Scientist: These are the two sequences we start from.
Target, an HPt domain-containing protein from Agaricomycetes: MFSQSKKKSPQRVPDMIDEETFNQIVELDEDDTHDFSYGMVKAYFTQARSTFDEMEQAFAAKNLLKLSDLGHFLKGSSAALGITRVQKSCERMQHYGKKWDEEAGSALTEEGAMKKIEPLLGKVKGEYGDAEKWLKGWYVDRGVKDED
Starting binder, a 93-residue minibinder: SSYRKILIKTFRFLIKILLEAGLIDDEEADEYIKKVERLLDQSSLEESFDKVIDLLTKIAKKLPDEYLDHYVNLLKIQVEDIEEKYLRRKKRQ

Predicted starting complex, target first:
Amino acid sequence: MFSQSKKKSPQRVPDMIDEETFNQIVELDEDDTHDFSYGMVKAYFTQARSTFDEMEQAFAAKNLLKLSDLGHFLKGSSAALGITRVQKSCERMQHYGKKWDEEAGSALTEEGAMKKIEPLLGKVKGEYGDAEKWLKGWYVDRGVKDED
Amino acid sequence: SSYRKILIKTFRFLIKILLEAGLIDDEEADEYIKKVERLLDQSSLEESFDKVIDLLTKIAKKLPDEYLDHYVNLLKIQVEDIEEKYLRRKKRQ
Repeated sequence: MFSQSKKKSPQRVPDMIDEETFNQIVELDEDDTHDFSYGMVKAYFTQARSTFDEMEQAFAAKNLLKLSDLGHFLKGSSAALGITRVQKSCERMQHYGKKWDEEAGSALTEEGAMKKIEPLLGKVKGEYGDAEKWLKGWYVDRGVKDED
Repeated sequence: SSYRKILIKTFRFLIKILLEAGLIDDEEADEYIKKVERLLDQSSLEESFDKVIDLLTKIAKKLPDEYLDHYVNLLKIQVEDIEEKYLRRKKRQ
């Protein structure tokens, strides 16, 4: 079992991108165009934006089970690319949608879960926006351009 | 023709993931690549987008791995994005 060593003890801000995970995807590119890793990253942008729209609809409908399923789905895709903050917020969404507060170790009422999810949905969209900027910047820095 | 090359590259990306995860060996990887090349040679470009998506889906069903499912889903979206670009350019002609 491996534990990750921390380089900065005074700062407790999780990495936005797990670069070890992200670099493993980049290393599969056939050349320096990075067109396939960036294609996968852009596919994630499409998926994330669609998922947030569905989360808004599910929230308006008070559909906690759907919110949980959407959180679980985006959590997995975020983990696959090393998008750590979105991953963690989606995990909270998954648990709150099942009326469970993992941090408190206690069950929630339906209304309590909805009150936890409302600010979380705003938070995860912000975290996504930050990750999107970081990822686009990574490719721009390497001379990769968006076509279309 | 350039779209056919992009489709093969997308599929090769999945094969590289499978190899590095130890889910297939080099012989199996070569067989998958030959299969997709034959499939694309025997199909029109319009048919090829759907056939690549179907093959990605079949591979995901055979290999029970949660991370594989997420990569496959992202690759399907990537193929759909390529198809949309192709269809837009075809309408301009």
Where do they meet?

Colleague: Helices 1 and 4 of the binder lie against helices of the target. In the starting model, binder Phe13 sits among target Ile25, Leu28, Phe36 and Met40, while binder Leu74 meets target Met40, Ala43, Tyr44 and Leu81. Nothing here has been tested in the lab: the structures and every effect on binding are computed.

Scientist: The first design carries Y67S, in a loop, and L74N, in helix 4. How does it fare?

Colleague: There is essentially no change by the score, so the starting design remains the incumbent. Leu74 touches four target residues; Asn74 keeps only Ala43. Asparagine is polar and suits an apolar patch poorly, but the pose shifts and binder Glu20, Ala21 and Leu23 gain contacts, which may offset the loss. Position 67 matters little in either model.

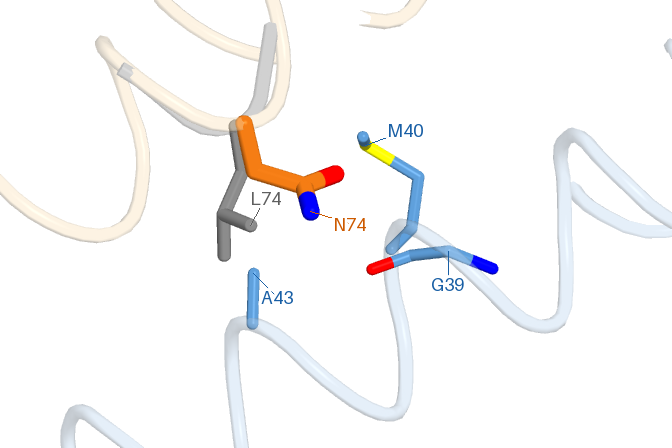
L74N, with the old side chain gray, the new one orange, and target Gly39, Met40 and Ala43 blue. Here and below, any dashes link polar atoms that lie close in one sampled model; the discussion ignores those that don't recur across predictions.

Scientist: Next come K9Q in helix 1 and D81L in helix 4, on the starting design. What do they do?

Colleague: The design is superior by the score and becomes the incumbent. Gln9 still rests on target Phe36 and adds a hydrogen bond to the backbone of Leu28. Leu81 now lies on target Lys42 and Ala43, where Asp81 made little contact. An apolar side chain probably suits Ala43 better than a charged one, though the two edits aren't separated.

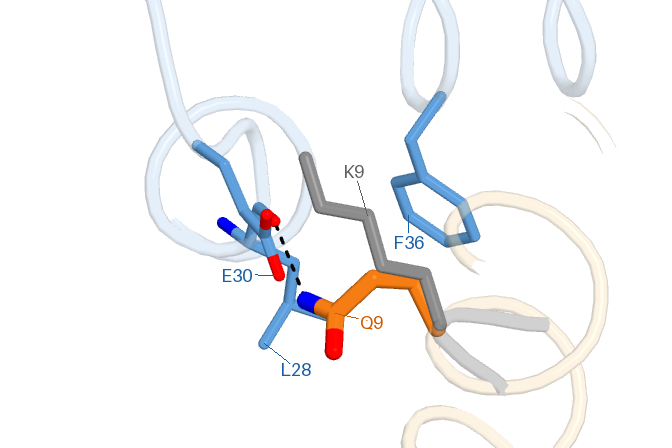
K9Q, with target Leu28, Glu30 and Phe36.

Scientist: On that incumbent, consider E66M in the loop and I77T in helix 4. Which way does the score go?

Colleague: Far down; the incumbent stays. Ile77 rests on target Ala43, Thr46 and Gln47, and Thr77 touches nothing steadily in a different pose. Threonine is smaller and more polar, which may weaken the apolar packing. Glu66 has only a marginal contact to lose.

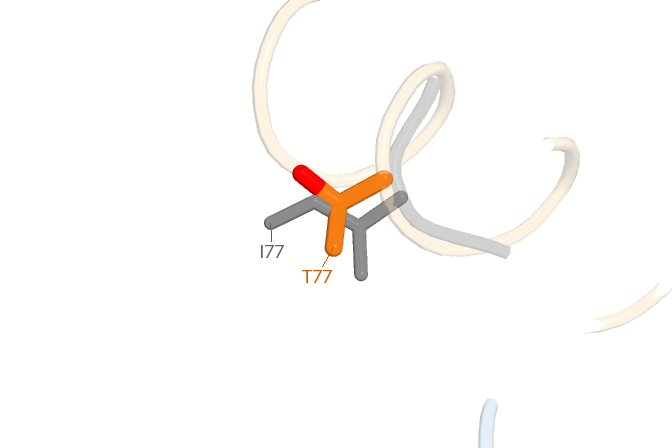
I77T, with no target residue close enough to be drawn.

Scientist: Four edits arrive together: I6L, R12K and L19K in helix 1, and L75T in helix 4. What is the predicted effect?

Colleague: Positive, and this design takes over as the incumbent. Leu6 keeps Ile6's contact with target Asp35 and adds Phe36. Thr75 gives up Leu75's contact with Met40, while positions 12 and 19 touch nothing before or after. Elsewhere, binder Lys85 gains a salt bridge with Asp35. The extra apolar contact at Phe36 may help, but no single edit can be credited.

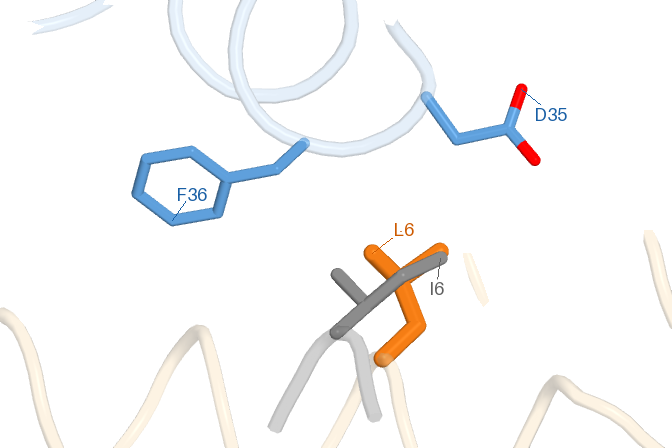
I6L, with target Asp35 and Phe36.

Scientist: Now T10A in helix 1 and Q78F in helix 4. Is the modelled interaction stronger or weaker?

Colleague: Much weaker, so the incumbent holds. Gln78 hydrogen-bonds to the backbone of target Phe36 and Met40. Phe78 still lies on both residues, but its side chain cannot hydrogen-bond, a likely part of the cost. Position 10 makes only slight contact either way, and the whole pose differs.

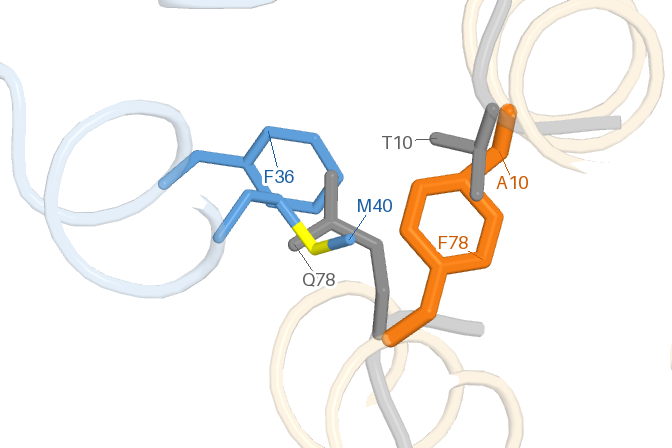
Q78F and T10A, with target Phe36 and Met40.

Scientist: The next design has K5F in helix 1, Y67M in the loop, and L74Y and K85W in helix 4. What happens?

Colleague: It is far inferior by the score, and the incumbent is kept. The model is too uncertain to read new contacts from. What is at stake is clearer: Lys5 pairs with target Glu30, Lys85 with Asp35 and Glu147. K5F and K85W both remove positive charge facing acidic residues, a plausible cause. Tyr74 is also bulkier than Leu74, and the edits can't be told apart.

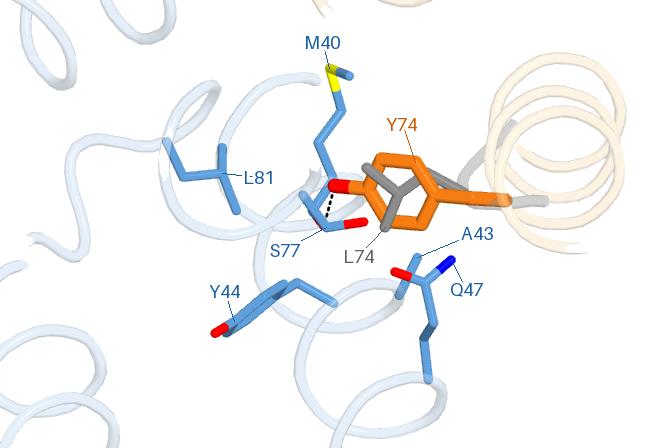
L74Y, with target Met40, Ala43, Tyr44, Gln47, Ser77 and Leu81.

Scientist: What about K5R in helix 1 with L23V in the loop?

Colleague: The score improves, and this design becomes the incumbent. Arg5 keeps the salt bridge with target Glu30 and adds one with Asp35; arginine's positive charge suits that acidic pair. Position 23 has no steady contact before or after. Binder His70 gains a hydrogen bond to the backbone of Ser77, while Lys85 loses its bridge to Asp35 and Gln78 its bond to Met40.

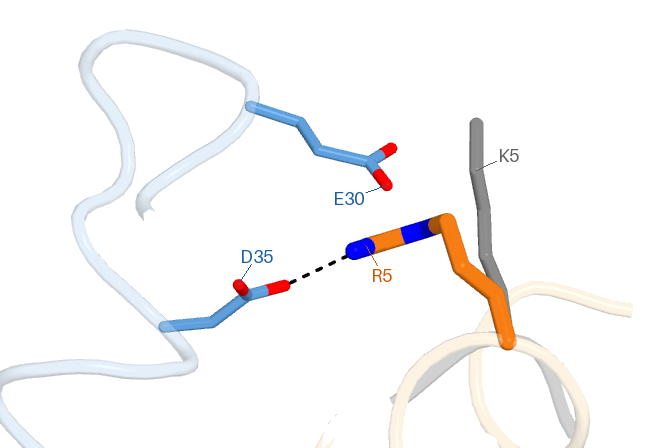
K5R, with target Glu30 and Asp35.

Scientist: E20G in helix 1 is next, together with Y71F, L74I and K85S in helix 4. Where does that land?

Colleague: Far below the incumbent, which stands. Leu74 now covers target Ala43, Tyr44, Gln47 and Ser77; Ile74 meets only Phe73. Phe71 loses Tyr71's contact with Ala80. Isoleucine is as apolar as leucine, so polarity doesn't explain this. The pose is different, and the contacts don't say which edit is responsible.

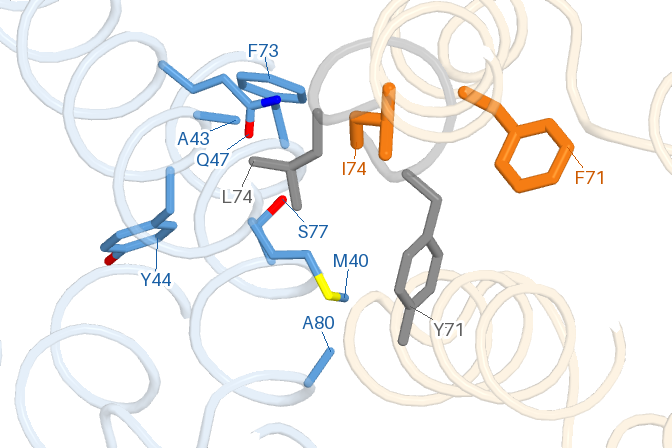
L74I and Y71F, with target Met40, Ala43, Tyr44, Gln47, Phe73, Ser77 and Ala80.

Scientist: Take H70Y and Q78F, both in helix 4. What is the prediction?

Colleague: A strongly negative effect; the incumbent is unchanged. His70 touches target Phe73, Gly76 and Ser77, and its side chain hydrogen-bonds to the Ser77 backbone. Tyr70 turns to Glu54, Leu70 and Phe73 instead. Phe78 keeps Met40 but loses Gly39 and the hydrogen bond to Phe36. Tyrosine's larger size may fit poorly beside Gly76. Arg5 also loses its bridge to Asp35 as the pose shifts.

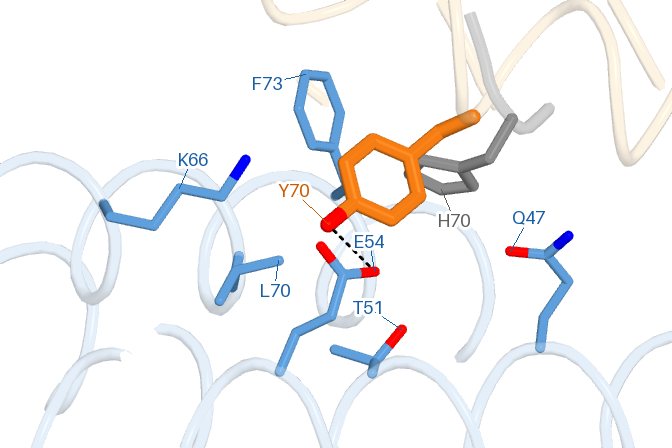
H70Y, with target Gln47, Thr51, Glu54, Lys66, Leu70 and Phe73.

Scientist: Helix 1 alone changes here: L6R, T10S, F13Y and I17L. Better or worse?

Colleague: Inferior by the score, though not drastically, so the incumbent remains. Arg6 forms a salt bridge with target Asp35 but gives up Phe36, and Arg5 loses its own bridge to Asp35. One charge pair seems to replace another. Tyr13 keeps Leu28, Phe36 and Met40 but drops Ile25. Positions 10 and 17 hardly change.

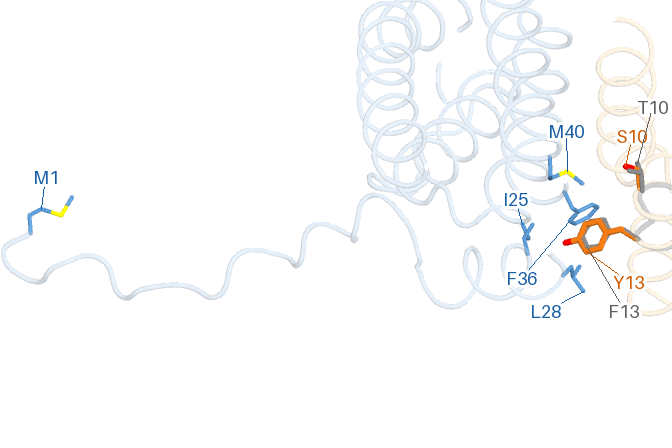
F13Y and T10S, with target Met1, Ile25, Leu28, Phe36 and Met40.

Scientist: And K16N in helix 1 with L74A in helix 4?

Colleague: The modelled interaction gets far weaker, leaving the incumbent in place. The new pose is unreliable, so only the loss can be judged. Alanine is much smaller than leucine and probably can't fill the space over target Ala43, Tyr44, Gln47 and Ser77. Lys16 has no steady contact in the incumbent.

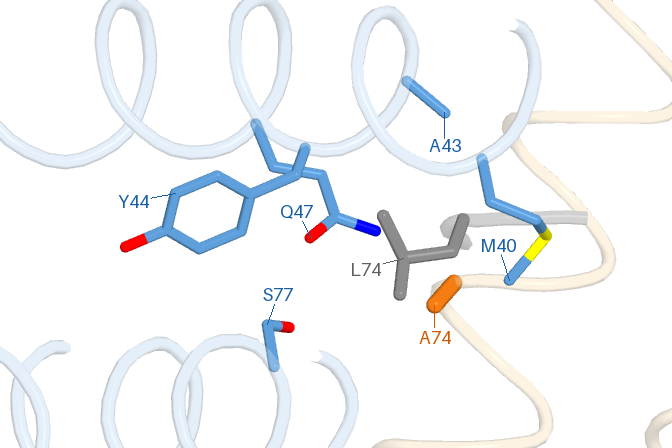
L74A, with target Met40, Ala43, Tyr44, Gln47 and Ser77.

Scientist: H70Y returns, now with I77T. Both are in helix 4. Does the partner matter?

Colleague: The result is again far inferior, and the incumbent stays. No trustworthy pose emerges. The pair puts at risk His70's contacts with Phe73, Gly76 and Ser77, and Ile77's with Ala43, Thr46 and Gln47. Losing apolar bulk at 77 may contribute, but the design can't divide the blame.

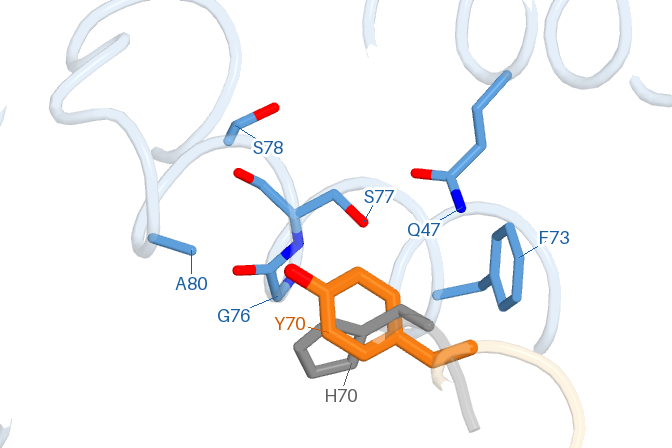
H70Y, with target Gln47, Phe73, Gly76, Ser77, Ser78 and Ala80.

Scientist: Then T10L, I17M and A21L in helix 1, plus N73S in helix 4?

Colleague: The predicted effect is strongly negative; the incumbent is retained. Asn73 hydrogen-bonds to target Gln47 and lies on Phe73, and the shorter serine may not reach both. The helix 1 positions have little or no contact to lose, and the uncertain model leaves their role open.

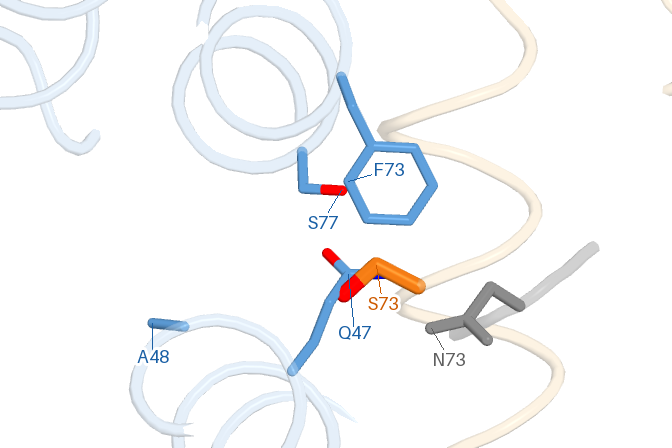
N73S, with target Gln47, Ala48, Phe73 and Ser77.

Scientist: What of K16L in helix 1 and H70Y in helix 4?

Colleague: Far worse by the score, with the incumbent unmoved. The pose can't be trusted here either. Lys16 has no steady partner, so the known contacts at risk are His70's. Tyrosine's extra size is again a possible reason, not an isolated one.

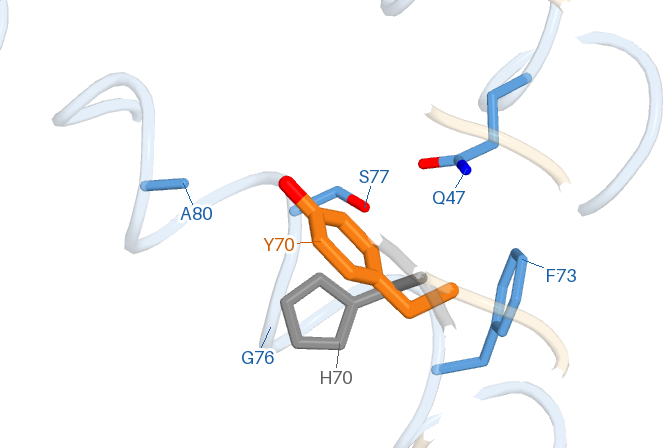
H70Y, with target Gln47, Phe73, Gly76, Ser77 and Ala80.

Scientist: F13L in helix 1 and Q78F in helix 4?

Colleague: This design is far inferior, so the incumbent is kept. Phe13 touches target Ile25, Leu28, Phe36 and Met40; Leu13 ends up on Ala80 in a different pose. Phe78 finds no steady contact. Leucine lacks the aromatic ring, which may matter beside Phe36.

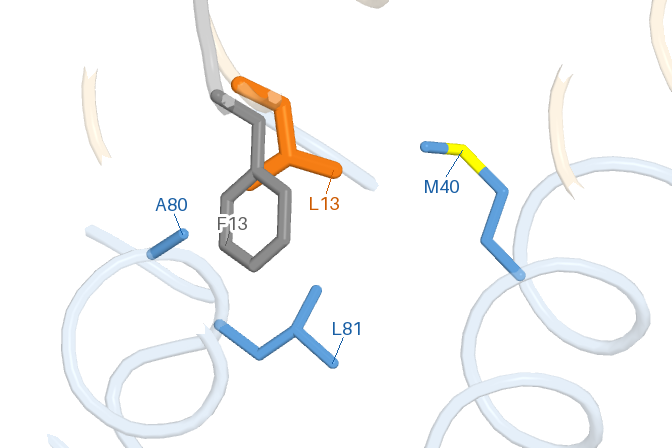
F13L, with target Met40, Ala80 and Leu81.

Scientist: Which design finishes best?

Colleague: The one with K5R and L23V, built on the two earlier gains. It is predicted to be far superior to the start, with a confidently modelled interface.
Final binder: SSYRRLLIQTFKFLIKILKEAGVIDDEEADEYIKKVERLLDQSSLEESFDKVIDLLTKIAKKLPDEYLDHYVNLTKIQVELIEEKYLRRKKRQ

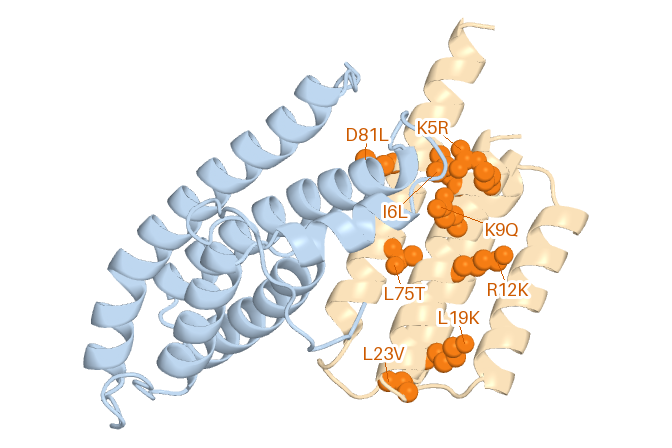
The whole final complex, target pale blue and binder pale orange, with side chains that differ from the start as orange spheres.

Scientist: So what does this target want from a binder?

Colleague: On helix 1, the predictions favor positive charge at 5, facing target Glu30 and Asp35; leucine at 6, by Phe36; glutamine at 9, for the Leu28 backbone; and phenylalanine at 13.

On helix 4, they favor histidine at 70, asparagine at 73, isoleucine at 77, a hydrogen-bonding glutamine at 78 and leucine at 81. Leucine at 74 is favored in the later designs, where tyrosine, isoleucine and alanine all accompany large losses; asparagine there made no difference in the starting design.

The edits to avoid are Q78F and H70Y, each in three failed designs, and I77T, in two. Every one came with other edits, so these are strong suspicions, not isolated effects.